# Nanobody design against a bacterial nucleotidyltransferase substrate binding protein-like protein

The target is a bacterial protein, or possibly one domain of it, described as nucleotidyltransferase substrate binding protein-like.

Target sequence: MYDLSLLKEKLQQINDALSRIEKRSSAVKAPADFMKTDANQDKLDAIAMLLIAIGESFKKIDKETEGSFLKKYPEIDWKGVIGVRHVLAHDYFDIDVEEIYKICKQDIPVLRKVISRMLSEMK

Starting nanobody (VHH): QVQLVETGGGLVQPGGSLRLSCTASGYTFSFHSANWVRQAPGKGLEWLSGISSDGLYTYYVDSVKGRFTISRDNAKNTLYLQMNSLQPDDTAVYFCARGSWTVIFTEDFAYWGQGTQVTVSS

The predicted pose of the binder on its target:
Amino acid sequence: MYDLSLLKEKLQQINDALSRIEKRSSAVKAPADFMKTDANQDKLDAIAMLLIAIGESFKKIDKETEGSFLKKYPEIDWKGVIGVRHVLAHDYFDIDVEEIYKICKQDIPVLRKVISRMLSEMK
Amino acid sequence: QVQLVETGGGLVQPGGSLRLSCTASGYTFSFHSANWVRQAPGKGLEWLSGISSDGLYTYYVDSVKGRFTISRDNAKNTLYLQMNSLQPDDTAVYFCARGSWTVIFTEDFAYWGQGTQVTVSS
């Protein structure tokens, strides 16, 4: 049995992290823009860190709910979300800027909608 | 570089079966969802089926539900589509497409194979 109040708090923390990713990526119009300035490279690094933290947070949720919560939302590839670190780079110095850009523009909005639905269904 | 190669198409009679394969390279196949789409002559692309990165969740468009089965073998970097009870309306070029990070059936595929022709005719 898991504590719904703690689960809701973790989901709200994930939602805040998603908002921070959206904010940092809002002015980026193409993958190459991430590499144009030191400030944009700092944004890229912060986004990668936030994505990893989101993945680890969902891993903890899945463990604490014994797999019973995330499977209610099968439209999301939860193994992919939890394992995001394997998507972000080909090796230590080969960050996949194209993938991070696609995640920011395509996946983050979808994940935010699912989190909103999770929170609304836990009233 | 990302590559997707479809095989297994051909000519088959109505009611027949075919199994399509798609071999992926140039990325970590086991951490991405995968999809089959088709394009009939003179038509737009139609999404058919998607499968999660671990293979536990599958999705189908209604027109192929019960007739087509998507599966994957992550050890072989291969996606499959078993097609049964084929009808002339199934005639199309079939493509595999790399899915998104979080969404199994996305509308925005960045990487596509060359396609394999399936023709269902008497």

The site comprises a target loop, P74 to D77, and helical residues including L51 and parts of the stretches K79 to V87 and E99 to L111. Numbering is sequential along each chain, without an antibody scheme. All structures and binding outcomes here are computed predictions, not measurements.

## S30E, H32Y and V103M

S30E and H32Y in CDR1, with V103M in CDR3, are predicted to be beneficial. The starting nanobody has no reliable placement on the target. Now E30 forms a salt bridge and a backbone hydrogen bond with target K79, Y32 lies against target V87 and hydrogen-bonds to E99, and M103 meets target V110. Any of the three could account for the gain, and all enter the working design.

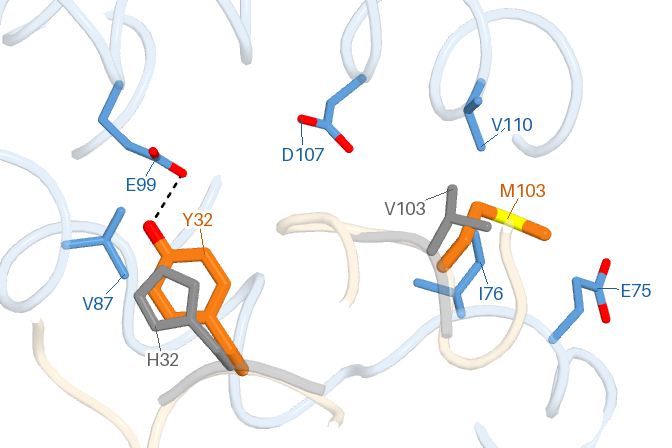
H32Y and V103M, with old side chains gray, new ones orange and target residues, including V87, E99 and V110, blue. Throughout, dashed lines are the polar contacts of just the one model drawn; the text counts only contacts that most of the models share.

## S53N and T102Y

Pairing S53N in CDR2 with T102Y in CDR3 is predicted to be strongly deleterious. S53 hydrogen-bonds to target D77, while T102 sits against target D107 and L111. With both enlarged, no dependable pose emerges, perhaps through crowding. Neither replacement is kept.

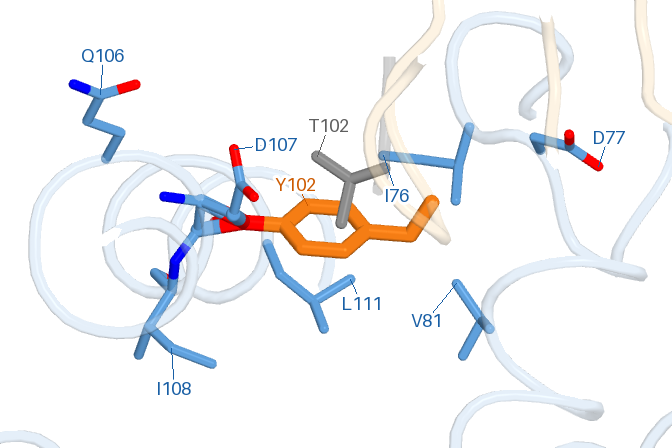
T102Y beside target D77, D107 and L111.

## S53G

Alone, S53G is predicted to be strongly deleterious. Glycine removes the hydroxyl that bonds to target D77 and adds flexibility, either of which may explain why the nanobody no longer docks convincingly. Serine stays.

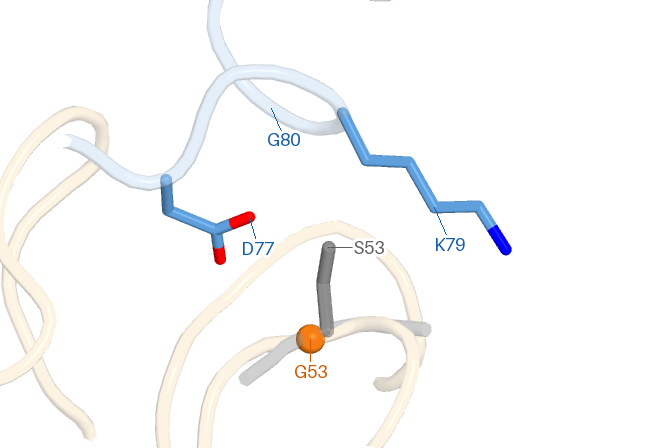
S53G near target D77, K79 and G80.

## F31D, S53D and W101M

A variant carrying F31D, S53D and W101M, one in each CDR, is predicted to be strongly deleterious, with no reliable pose. In the working design, F31 covers target K79, G83 and H86, and W101 occupies a hydrophobic patch including target V81, V84, I103 and L111. Losing these rings could hurt, as could placing an acidic D53 beside target D77. All three are dropped.

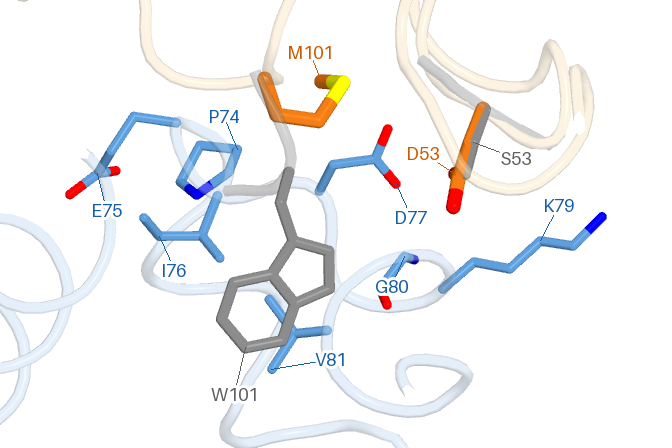
W101M and S53D laid onto the earlier pose, near target D77, G80 and V81.

## T28P and T102A

T28P in CDR1 and T102A in CDR3 are together predicted to be strongly beneficial. Position 28 trades a hydrogen bond to the backbone of target H86 for packing against V87. A102 gives up threonine's side-chain bond to target D107 but retains its backbone bonds and packing. Proline may stiffen CDR1, or alanine may fit more easily. Both are carried forward.

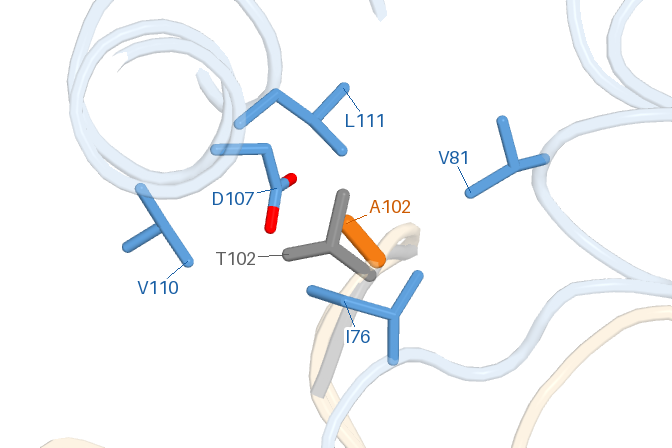
T102A among target D107, V110 and L111.

## F31W, S53T and D54N

The combination of F31W, S53T and D54N is predicted to be strongly deleterious. W31 and T53 preserve their predecessors' contacts, but N54 in CDR2 largely withdraws from target K79. Binder P28 also leaves target V87, and binder S33 and A102 lose backbone bonds to target D77 and D107, respectively. Added bulk may shift the loops. The working design stands.

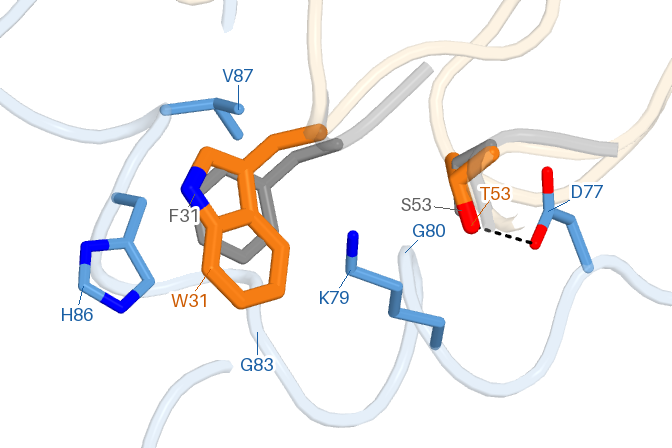
F31W and S53T with target D77, K79, G83 and H86.

## S100T

In CDR3, S100T is predicted to be beneficial. Serine's hydrogen bond to target D107 gives way to glancing contact, so the gain may come from neighbours resettling. Binder W101 takes over from A102 the backbone pairing with target D77 and reaches target I108, releasing L51 and G80. Binder A102 gains target V110. T100 is adopted.

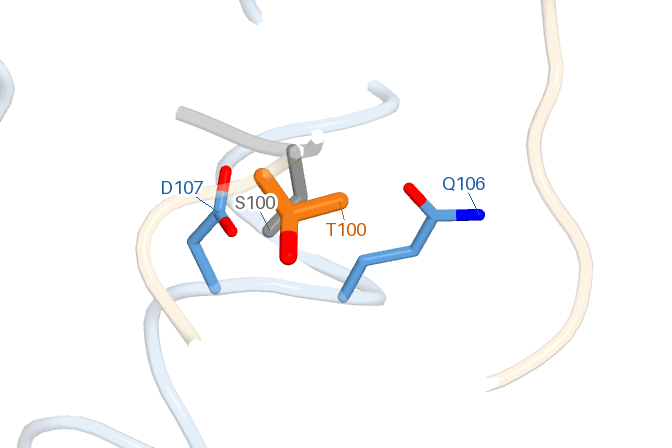
S100T next to target Q106 and D107.

## A34M, Y57N, T100S and F105D

A34M, Y57N and F105D, joined by the reversion T100S, are predicted to be beneficial. S100 recovers its bond to target D107, while N57 in CDR2 only grazes target P74, where tyrosine packs. Binder positions 34 (CDR1) and 105 (CDR3) make no lasting contact before or after. The contacts do not explain the gain, especially as threonine is favored at 100 when changed alone. All four join the working design.

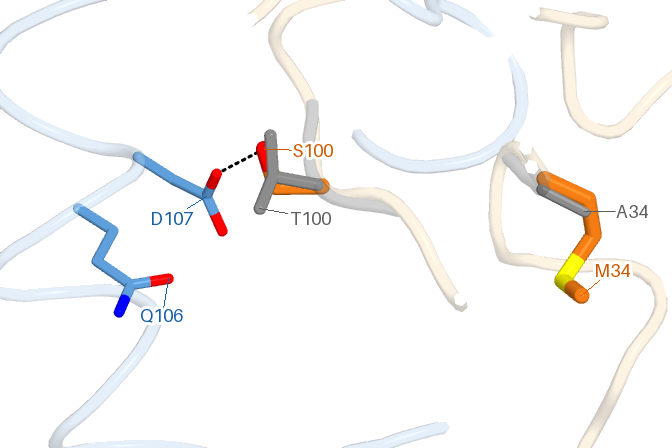
T100S and A34M, with target Q106 and D107.

## S33A

The CDR1 replacement S33A is predicted to be neutral. Both residues touch target D77 and bond to it through their backbone, suggesting the hydroxyl is dispensable. The working design retains serine.

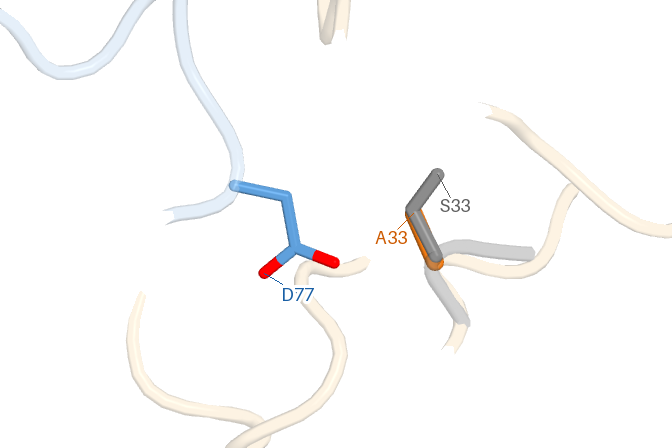
S33A beside target D77.

## Y32H, Y59L, W101Y and M103Y

Introducing Y32H, Y59L, W101Y and M103Y is predicted to be strongly deleterious, leaving no trustworthy pose. Each alters an interface residue. In the working design, Y32 bonds to target E99, Y59 bonds to the backbone of target P74, and W101 fills the hydrophobic patch. M103 by now lies along target E75, I76 and D77, pairing backbones with E75. The effects cannot be separated, and none is retained.

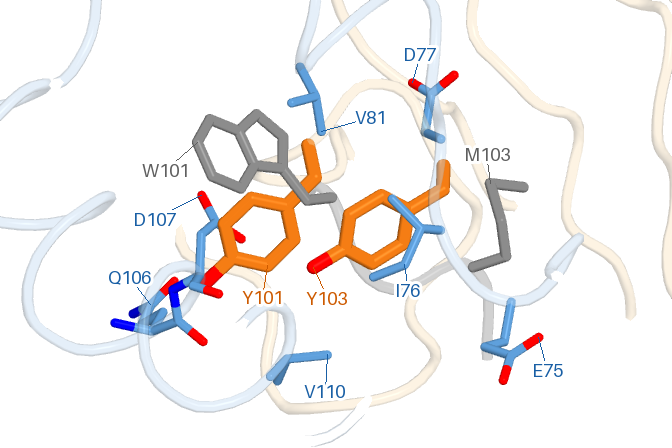
W101Y and M103Y laid onto the earlier pose, near target E75, D77, V81 and D107.

## P28A, D54S, M103R and D105P

Together, P28A, D54S, M103R and D105P are predicted to be strongly deleterious. R103 leaves the target loop for Q106, V110 and a salt bridge with D107, while binder W101 loses its backbone bonds to target D77 and D107. A28 loses target V87, S54 still touches target K79, and P105 makes no steady contact. The new salt bridge apparently cannot offset the losses, and the variant is set aside.

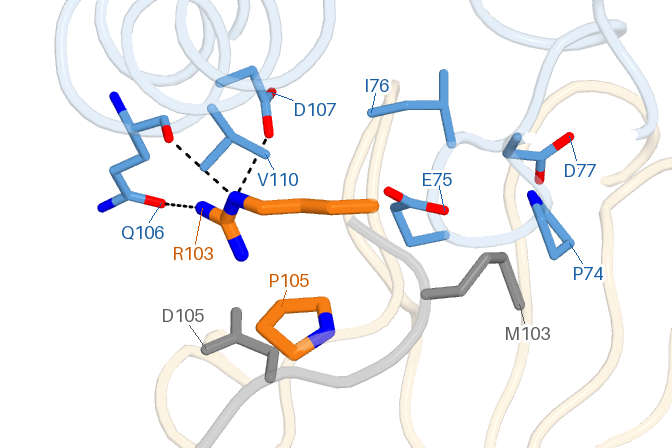
M103R and D105P with target E75, Q106, D107 and V110.

## M103F and Y111V

Two CDR3 replacements, M103F and Y111V, are jointly predicted to be strongly deleterious. Like arginine, F103 moves from the target loop to D107 and V110, and binder W101 loses the same backbone bonds. V111 also forfeits tyrosine's packing and hydrogen bond with target K102, so either replacement could be responsible. Both are discarded.

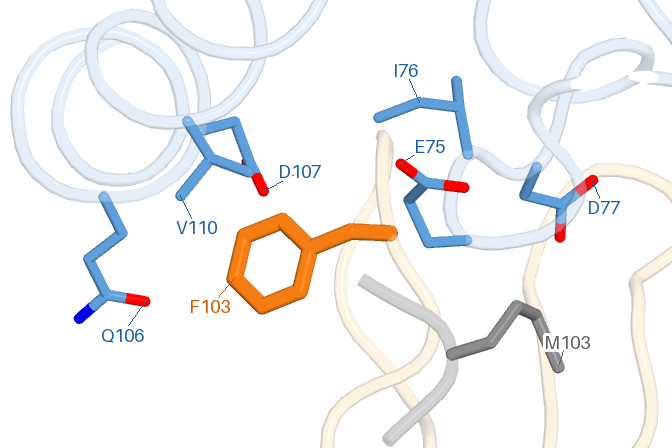
M103F, with the old binder laid onto the new pose, near target E75, D77, D107 and V110.

## F31P

By itself, F31P is predicted to be strongly deleterious. Proline touches target V87 instead of covering K79, G83 and H86, and binder E30 loses its backbone bond to target K79. The missing ring and constrained backbone probably both matter. F31 remains.

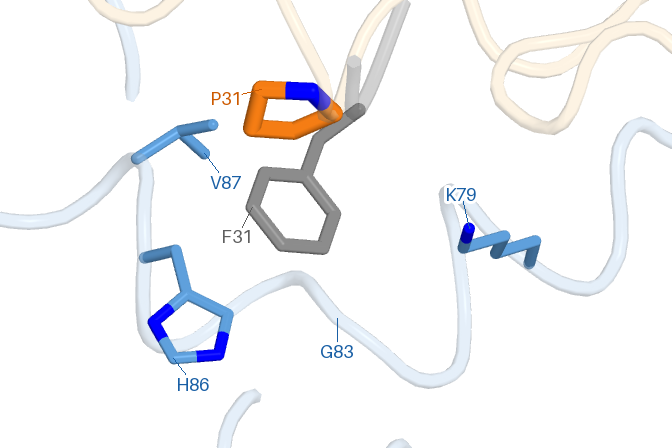
F31P facing target K79, G83, H86 and V87.

## E30K and S100E

Changing charges with E30K and S100E is predicted to be strongly deleterious. K30 loses the backbone bond to target K79, and binder F31 also slips off that lysine. E100 replaces a hydrogen bond with a negative charge close to target E99 and D107. Repulsion is plausible at both positions, and neither replacement is adopted.

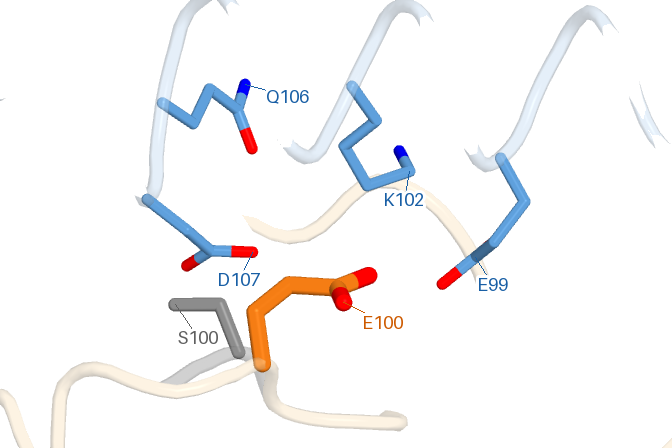
S100E near target E99, K102 and D107.

## W101E

The single replacement W101E is predicted to be strongly deleterious, and no credible pose remains. Tryptophan contacts target V81, V84, I103, I108 and L111. Glutamate would likely underfill this nonpolar space and bury a charge beside target D107. W101 stays.

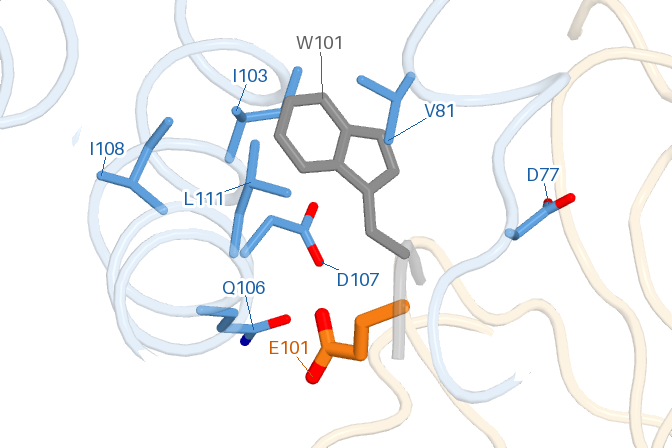
W101E laid onto the earlier pose, among target V81, I103, D107, I108 and L111.

## The resulting design and the target's preferences

The best design carries T28P, S30E, H32Y, A34M, Y57N, T102A, V103M and F105D. This set is predicted to be strongly beneficial relative to the start, with a confidently modelled interface.

Final sequence: QVQLVETGGGLVQPGGSLRLSCTASGYPFEFYSMNWVRQAPGKGLEWLSGISSDGLNTYYVDSVKGRFTISRDNAKNTLYLQMNSLQPDDTAVYFCARGSWAMIDTEDFAYWGQGTQVTVSS

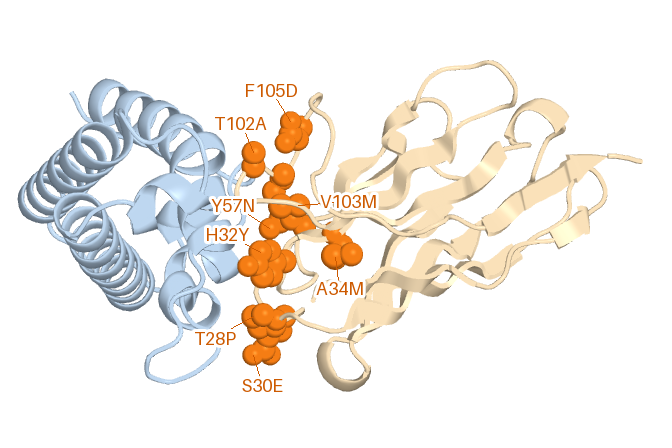
The final complex, with the target pale blue, the binder pale orange and side chains that differ from the start as orange spheres.

The predictions favor tryptophan at binder position 101 for the hydrophobic patch, phenylalanine at 31 over target G83 and H86, and serine at 53 for hydrogen bonding to target D77. Single replacements support each of these. Position 33 bonds through its backbone and accepts serine or alanine, while 100 suits serine or threonine.

Less certainly, because they change only in groups, the predictions favor binder P28, E30, Y32, a small A102 and a flexible M103 along the target loop. Binder Y59 and Y111 add contacts with target P74 and K102, and the unvaried R98 forms a salt bridge with target E99.

The predictions disfavor variants that shrink the aromatic anchors, enlarge position 53, draw position 103 off the target loop with bulkier residues, or bring like charges near target D77, K79, E99 and D107.